# Reading a minibinder's interface with a manganese transport regulator

A phenylalanine sits in a loop near the N-terminus of our target, the manganese transport regulator from Coriobacteriia. Its aromatic ring marks one part of a site that also takes in a helical face and an arginine. Our binder is a helical minibinder of 92 residues.

Target sequence: MEFPPMISVDSSLDPADADRDSISHTKTMTTESSEDYLEAIFVIRAERGSCRNVDIAEYLGITKPSVTKALSSLSSQSLVEVVDRDVRLTQRGLGIAKATLEKHEFFRRLLCDAGVDDEVASKEACRMEHCLSADSFEKFSAYLKPR

Starting binder: PSFKERFEKLLGEMEEILKESEEILSKKQYQFMEDLFDFFEEVYDEADALAQSLGEEKFIKFLSENQDIKNRLANIRKNIYRIIGEYEKAMQ

This is the structural model for those sequences.
Amino acid sequence: MEFPPMISVDSSLDPADADRDSISHTKTMTTESSEDYLEAIFVIRAERGSCRNVDIAEYLGITKPSVTKALSSLSSQSLVEVVDRDVRLTQRGLGIAKATLEKHEFFRRLLCDAGVDDEVASKEACRMEHCLSADSFEKFSAYLKPR
Amino acid sequence: PSFKERFEKLLGEMEEILKESEEILSKKQYQFMEDLFDFFEEVYDEADALAQSLGEEKFIKFLSENQDIKNRLANIRKNIYRIIGEYEKAMQ
Repeated sequence: MEFPPMISVDSSLDPADADRDSISHTKTMTTESSEDYLEAIFVIRAERGSCRNVDIAEYLGITKPSVTKALSSLSSQSLVEVVDRDVRLTQRGLGIAKATLEKHEFFRRLLCDAGVDDEVASKEACRMEHCLSADSFEKFSAYLKPR
Repeated sequence: PSFKERFEKLLGEMEEILKESEEILSKKQYQFMEDLFDFFEEVYDEADALAQSLGEEKFIKFLSENQDIKNRLANIRKNIYRIIGEYEKAMQ
């Protein structure tokens, strides 16, 4: 549905003059890291075969405009592409997503094995995956692997 | 929340979408524009439904008593049509 007038008003929405200076700069960034977005896109596509803005917003629990802002930034970095509203990972974005998911799954399983509830383990794994550099994670995970 | 608070929240949501639309358009990232227009329409329709629930006479009175809100709404409508027009021109 297009933009019908708010109520059947004659012209009460037409001001005598329009304001200026409505545009102001903002440094609003999403609270989710780039890695969280790339991982979300990967998981959504693996589960559903496609990925739209609304799917990401639902998955991450954030507003749709916030997702658009993040996708715009990721697209500028050549980490995602959007074709006919379908959000796709580039080869580079896919690599980051898989690496992030690997860290997430490692920590989640470690917490679950220790007796942490599945939902808590998943949430805390998300926090833990951002705490280590790739080098530190590789060394840490190798140290903890049973064999 | 009051009618005014609910209506202002929806105006704020529309204003945020307009700001994002301008940023995306300035970067020529046209692939995001149709989603942004859909999101705007969802919020606009919600605001319209809220206005309809108050009724025509009360809504006209509400706007007459809240000139700042009336001006924000007028600017929102002006800007969305301008942005749609710029997008459509770019797609030709």

Nothing here is measured: structures and outcomes alike are computed predictions. Every substitution is in the binder, and each variant is built on and compared with the best design so far.

## F39->I

Problem: Can you tell whether F39->I damages the interface?

Solution: Yes, predicted binding suffers greatly. On binder helix 2, F39 rests against target N53, V54 and K64. With isoleucine no reliable complex emerges, perhaps because a short, branched side chain cannot cover the same surface. The starting design stays.

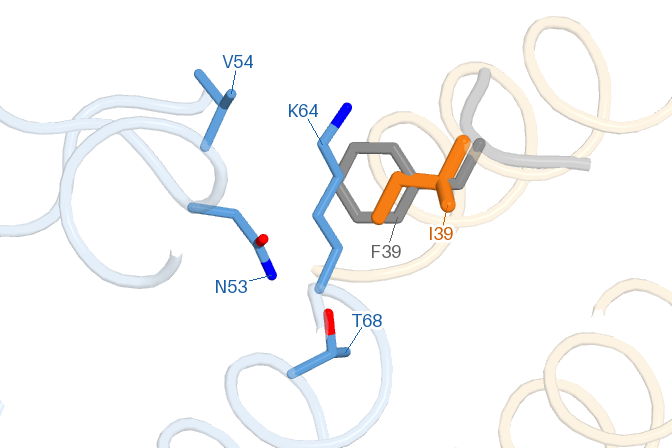
F39->I near target N53, V54, K64 and T68, with the old side chain gray, the new one orange and target residues blue. Here and below, any dashes link polar atoms that lie close in one sampled model; the description keeps to bonds found in a majority of the models.

## E41->K + I60->Q

Problem: Does E41->K + I60->Q weaken or strengthen the association?

Solution: It strengthens the modelled association greatly, and both substitutions carry forward. On helix 2, K41 still lies against target M1 and F3, though the hydrogen bond to the target's E2 backbone goes. On helix 3, Q60 grazes target I7, where isoleucine has no lasting contact. Binder contacts with target S12 and L13 also drop away. Lysine may suit the nearby acidic E2, but neither substitution is tested alone.

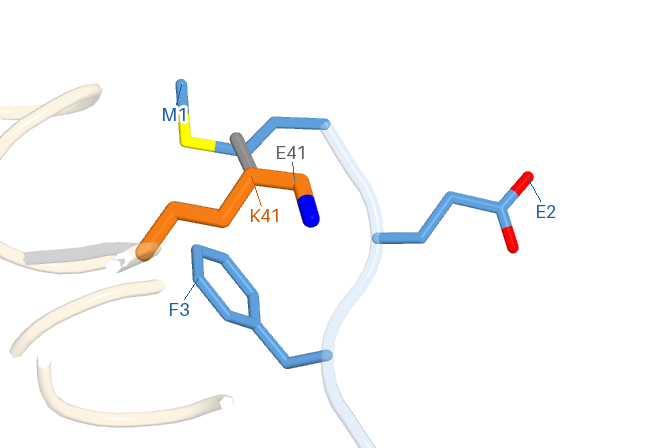
E41->K beside target M1, E2 and F3.

## L10->D

Problem: Might L10->D be expected to bind more poorly?

Solution: Yes, far poorer binding is expected, with no dependable placement on the target. Binder L10, on helix 1, has no stable target contact, so aspartate may instead disturb the binder's own hydrophobic packing.

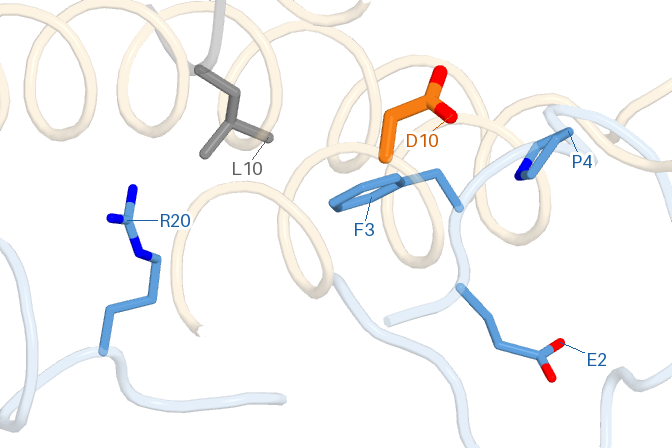
L10->D with target E2, F3, P4 and R20.

## E13->Y

Problem: Is E13->Y predicted to strengthen or weaken binding?

Solution: It is predicted to weaken it. Tyrosine reaches from helix 1 to target P65, whereas glutamate has no regular partner on the target. The contacts do not explain the loss, but they show that touching more need not help.

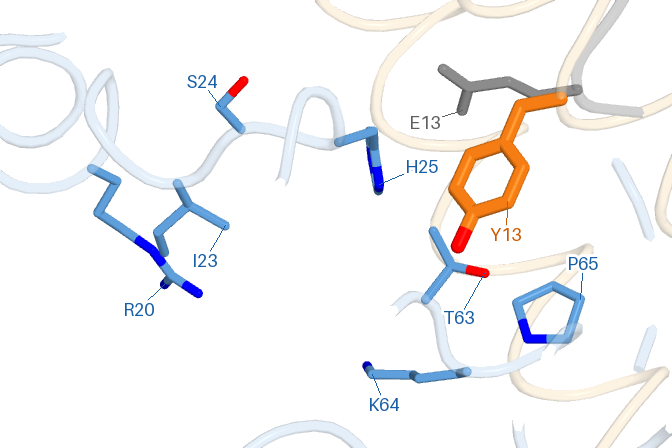
E13->Y near target R20, S24, K64 and P65.

## D48->N

Problem: How would you rate D48->N as a change to binding?

Solution: Neutral, by prediction, so D48 stays. This helix 2 aspartate leans on target M6, while the similarly sized asparagine brushes M6 and I7. The charge seems to matter little.

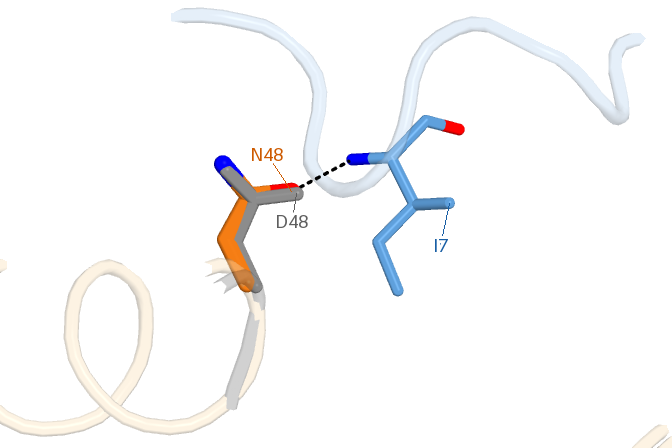
D48->N beside target I7.

## F39->A + R77->M

Problem: Would you say F39->A + R77->M damages the interface?

Solution: Yes, computed binding suffers badly. Binder F39 now covers target N53, K64 and P65, and alanine keeps only P65. On helix 4, M77 meets target F3 in place of arginine's faint contacts with P4, P5 and M6. Binder E20 also leaves target T68, and binder K41 leaves F3. The missing ring is a plausible cause, though not an isolated one.

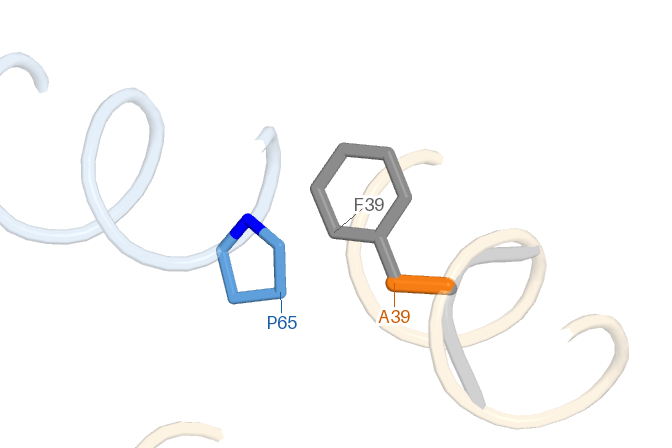
F39->A beside target P65.

## E13->L + L73->R

Problem: Does E13->L + L73->R weaken or strengthen the association?

Solution: It sharply weakens the predicted association, leaving the binder's placement uncertain. Binder E13 has no lasting target contact, but L73 on helix 4 sits against target M6. A charge beside that nonpolar methionine may be costly, although either substitution could contribute.

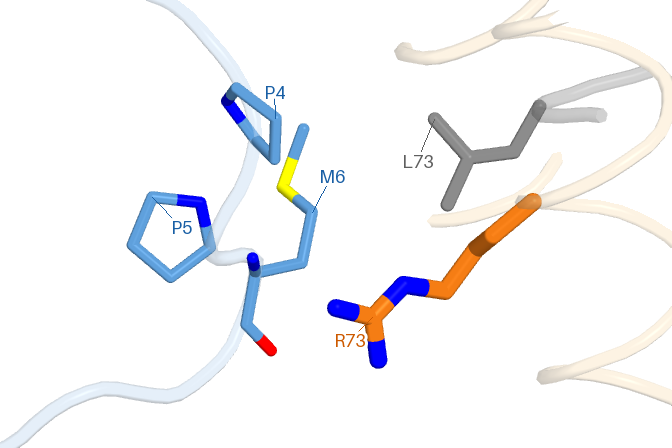
L73->R near target P4, P5 and M6.

## L10->W + Y44->V

Problem: Might L10->W + Y44->V bind more poorly?

Solution: Yes, much poorer binding is expected. On helix 2, Y44 touches target F3, P4 and M6 and hydrogen-bonds to the P4 backbone. Valine keeps only M6, which binder W10 also reaches. The binder shifts, gaining contacts at target M6, I7 and V9 while losing others at N53, T68 and K69. The gains apparently fail to cover the losses.

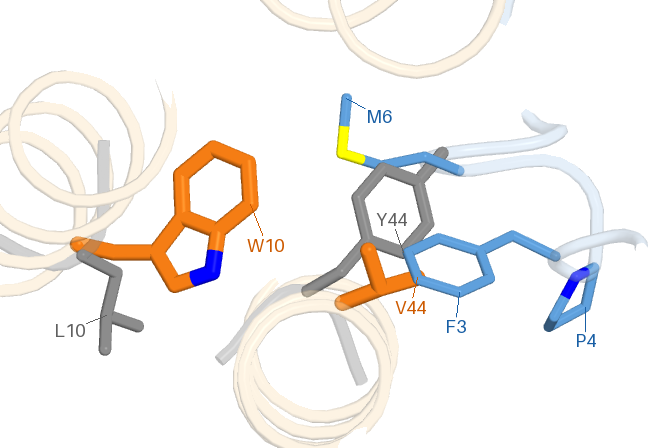
L10->W + Y44->V around target F3, P4 and M6.

## F39->Y + E56->K

Problem: Is F39->Y + E56->K predicted to strengthen or weaken binding?

Solution: Weaker binding is predicted. Binder Y39 keeps the ring's contacts and adds a hydrogen bond to target N53, while position 56 on helix 3 still touches target I7. Contacts alone offer no explanation; burying a hydroxyl or reversing a charge might be responsible.

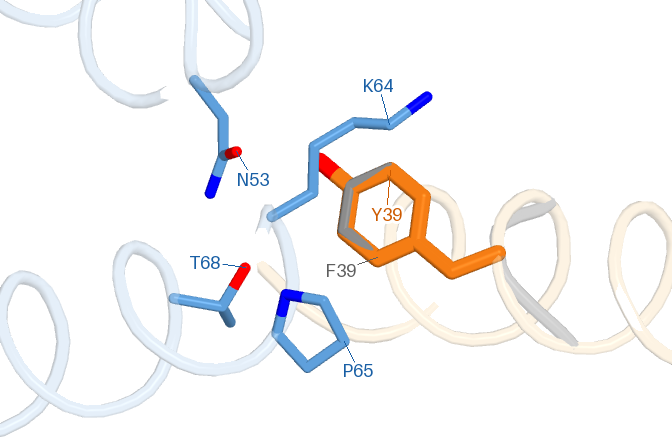
F39->Y among target N53, K64, P65 and T68.

## Q29->N + F39->V

Problem: How would you rate Q29->N + F39->V?

Solution: Very harmful, by prediction, with no trustworthy complex. From a binder loop, Q29 hydrogen-bonds to target S72 and S76, and the shorter asparagine may not reach. Valine also removes the ring at binder position 39, so we cannot divide the blame.

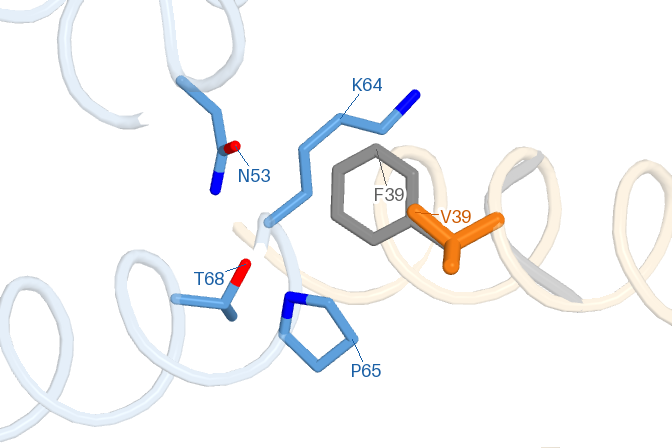
F39->V near target N53, K64, P65 and T68.

## R77->L + I84->M

Problem: Can you tell whether R77->L + I84->M damages the interface?

Solution: Yes, modelled binding suffers. On helix 4, L77 skims target F3 instead of P4, P5 and M6, and M84 touches F3 as isoleucine does. Binder K41 loses F3, so the fit around that ring may be poorer.

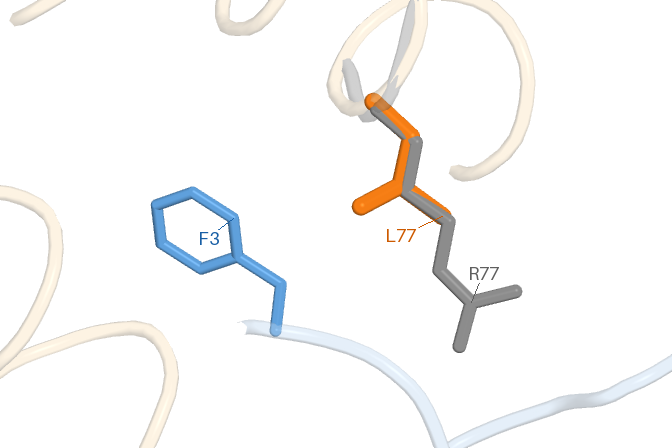
R77->L beside target F3.

## F32->V + F37->W

Problem: Does F32->V + F37->W weaken or strengthen the association?

Solution: It weakens the computed association severely, and no convincing arrangement appears. On helix 2, F32 nestles among target T68, L71, S72, S75 and V82, while F37 touches target M1. Valine may underfill the first site, tryptophan may crowd the second, or both.

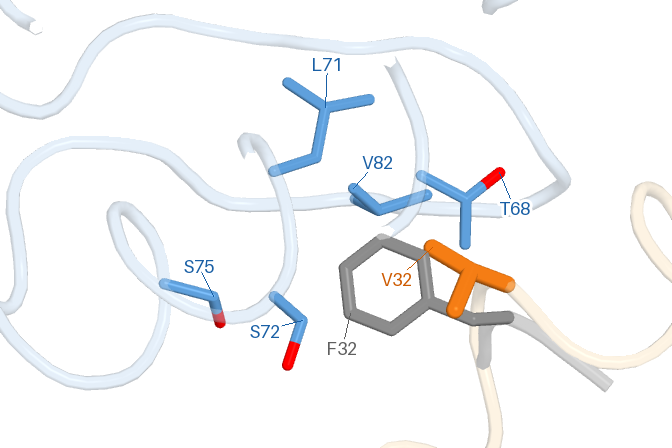
F32->V among target T68, L71, S72, S75 and V82.

## D38->Q + E56->V

Problem: Should we expect D38->Q + E56->V to bind more poorly?

Solution: Yes, far poorer binding is expected, with no reliable docking. On helix 2, D38 forms a salt bridge with target R85, which neutral glutamine cannot do. Binder E56 lies against target I7, and valine is less at home in a helix. Either change could matter.

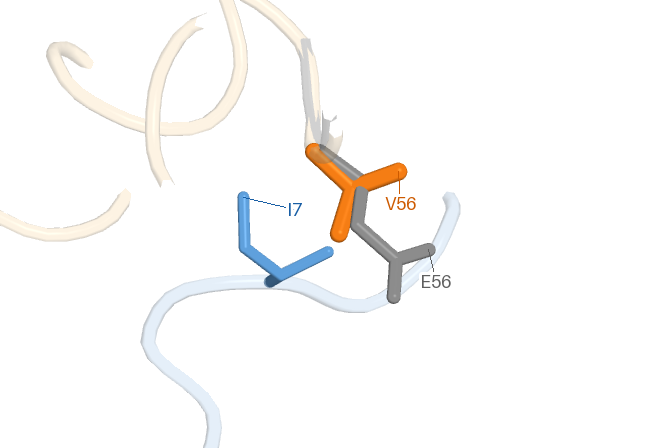
E56->V beside target I7.

## F32->L

Problem: Is F32->L predicted to strengthen or weaken binding?

Solution: It is predicted to weaken it. Leucine keeps target L71, S72 and V82 but misses T68 and S75. The binder moves: its K27 gains a hydrogen bond to target S72, while its E20 and K41 lose contacts. Being hydrophobic seems insufficient here without the ring's breadth.

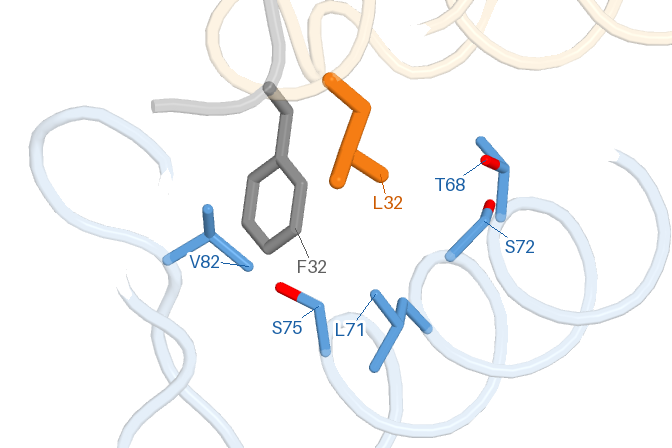
F32->L among target T68, L71, S72, S75 and V82.

## F39->R

Problem: How would you rate F39->R?

Solution: Very harmful to predicted binding, and the complex becomes uncertain. Binder F39 lies against target N53, K64 and P65, so arginine would probably put a positive charge beside that lysine while giving up the aromatic fit.

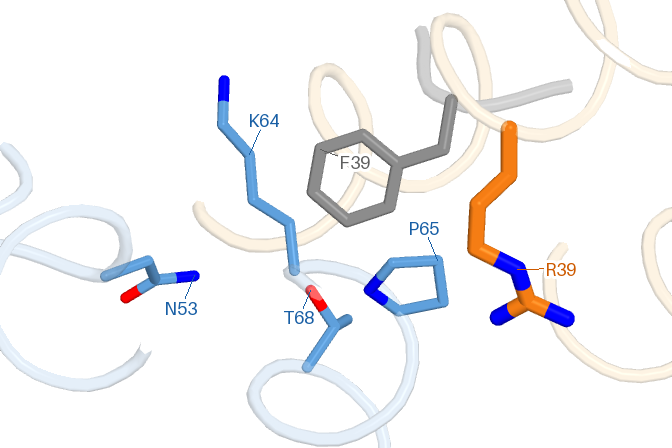
F39->R near target N53, K64, P65 and T68.

## E20->L

Problem: Would you say E20->L damages the interface?

Solution: No, predicted binding benefits, and this becomes the best design so far. On helix 1, E20 touches target P65, T68 and K69 and hydrogen-bonds to the K69 backbone. Leucine gives up that bond but keeps the same neighbours as the binder shifts. It plausibly costs less to bury against proline and threonine than a carboxylate does.

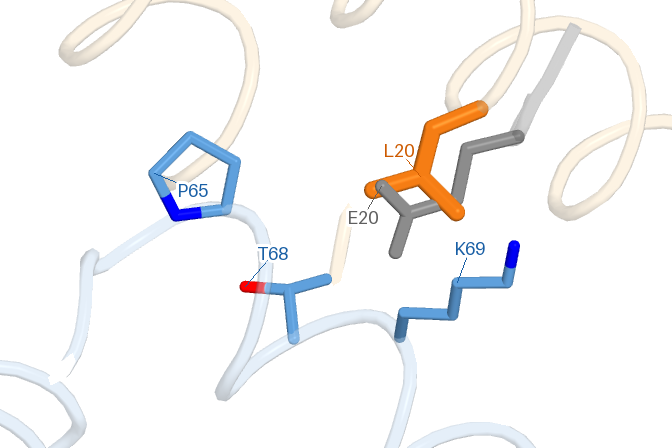
E20->L beside target P65, T68 and K69.

## Q52->R

Problem: Does Q52->R weaken or strengthen the association?

Solution: It is predicted to do neither, so Q52 stays. Arginine reaches from helix 2 to target L13, where glutamine has no lasting contact. As the binder shifts, its F7 gains target M6 and its K41 loses target F3, perhaps an even trade.

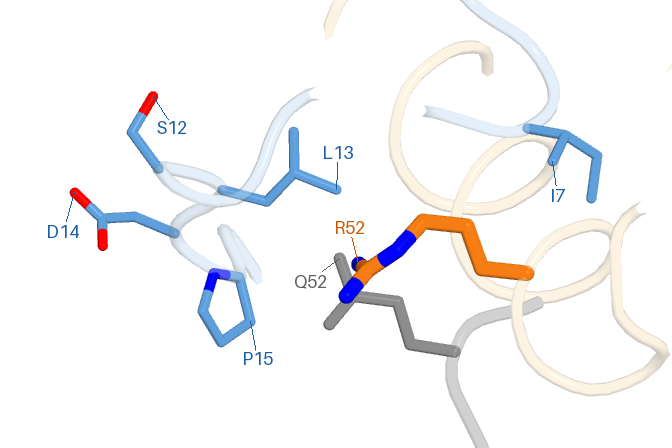
Q52->R near target I7, S12, L13, D14 and P15.

## E34->D + R77->L

Problem: Might E34->D + R77->L bind more poorly?

Solution: No, similar binding is expected, and neither substitution is kept. On helix 2, the shorter D34 only grazes target R85, losing the salt bridge. Binder position 77 trades target P5 for a light touch on F3. The binder shifts, its F7 and D48 gaining contacts with target M6 as its K41 loses F3, and these changes may balance out.

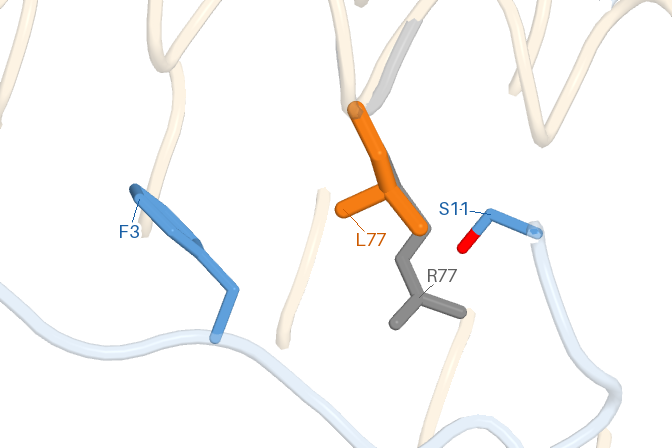
R77->L with target F3 and S11.

## What does this target want?

The best design overall carries E20->L + E41->K + I60->Q and is predicted to bind far better than the start, with a confidently modelled interface.

Final binder: PSFKERFEKLLGEMEEILKLSEEILSKKQYQFMEDLFDFFKEVYDEADALAQSLGEEKFQKFLSENQDIKNRLANIRKNIYRIIGEYEKAMQ

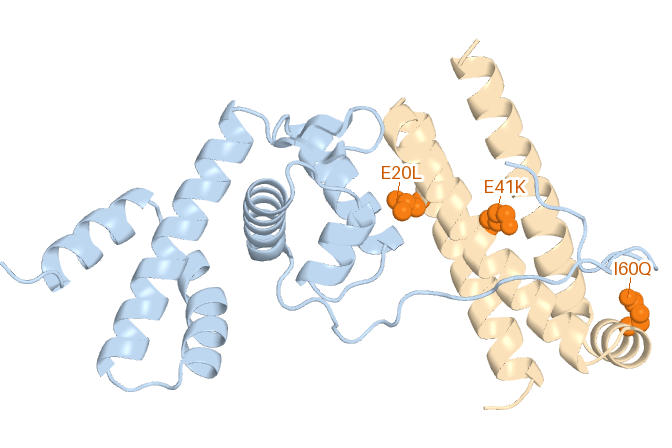
The whole final complex, target pale blue and binder pale orange, with side chains that differ from the start as orange spheres.

The predictions favor phenylalanine at binder positions 32 and 39, facing the target's helical surface. Every variant replacing either fares worse, including those with no other substitution. Nearby, they favor leucine over glutamate at binder position 20, and elsewhere K41 with Q60, supported only as a pair.

Around target F3 and M6, the favored design offers aromatic and aliphatic side chains at binder F40, Y44, L73, I80 and I84. It also keeps binder Q29 for hydrogen bonds to target S72 and S76, and acidic D38 opposite target R85, though these are tested only in combination. Binder positions 34, 48 and 52 appear more tolerant.

The predictions argue against shrinking the interface rings, placing charge at hydrophobic positions such as binder L10 and F39, and assuming that an added contact makes a better binder.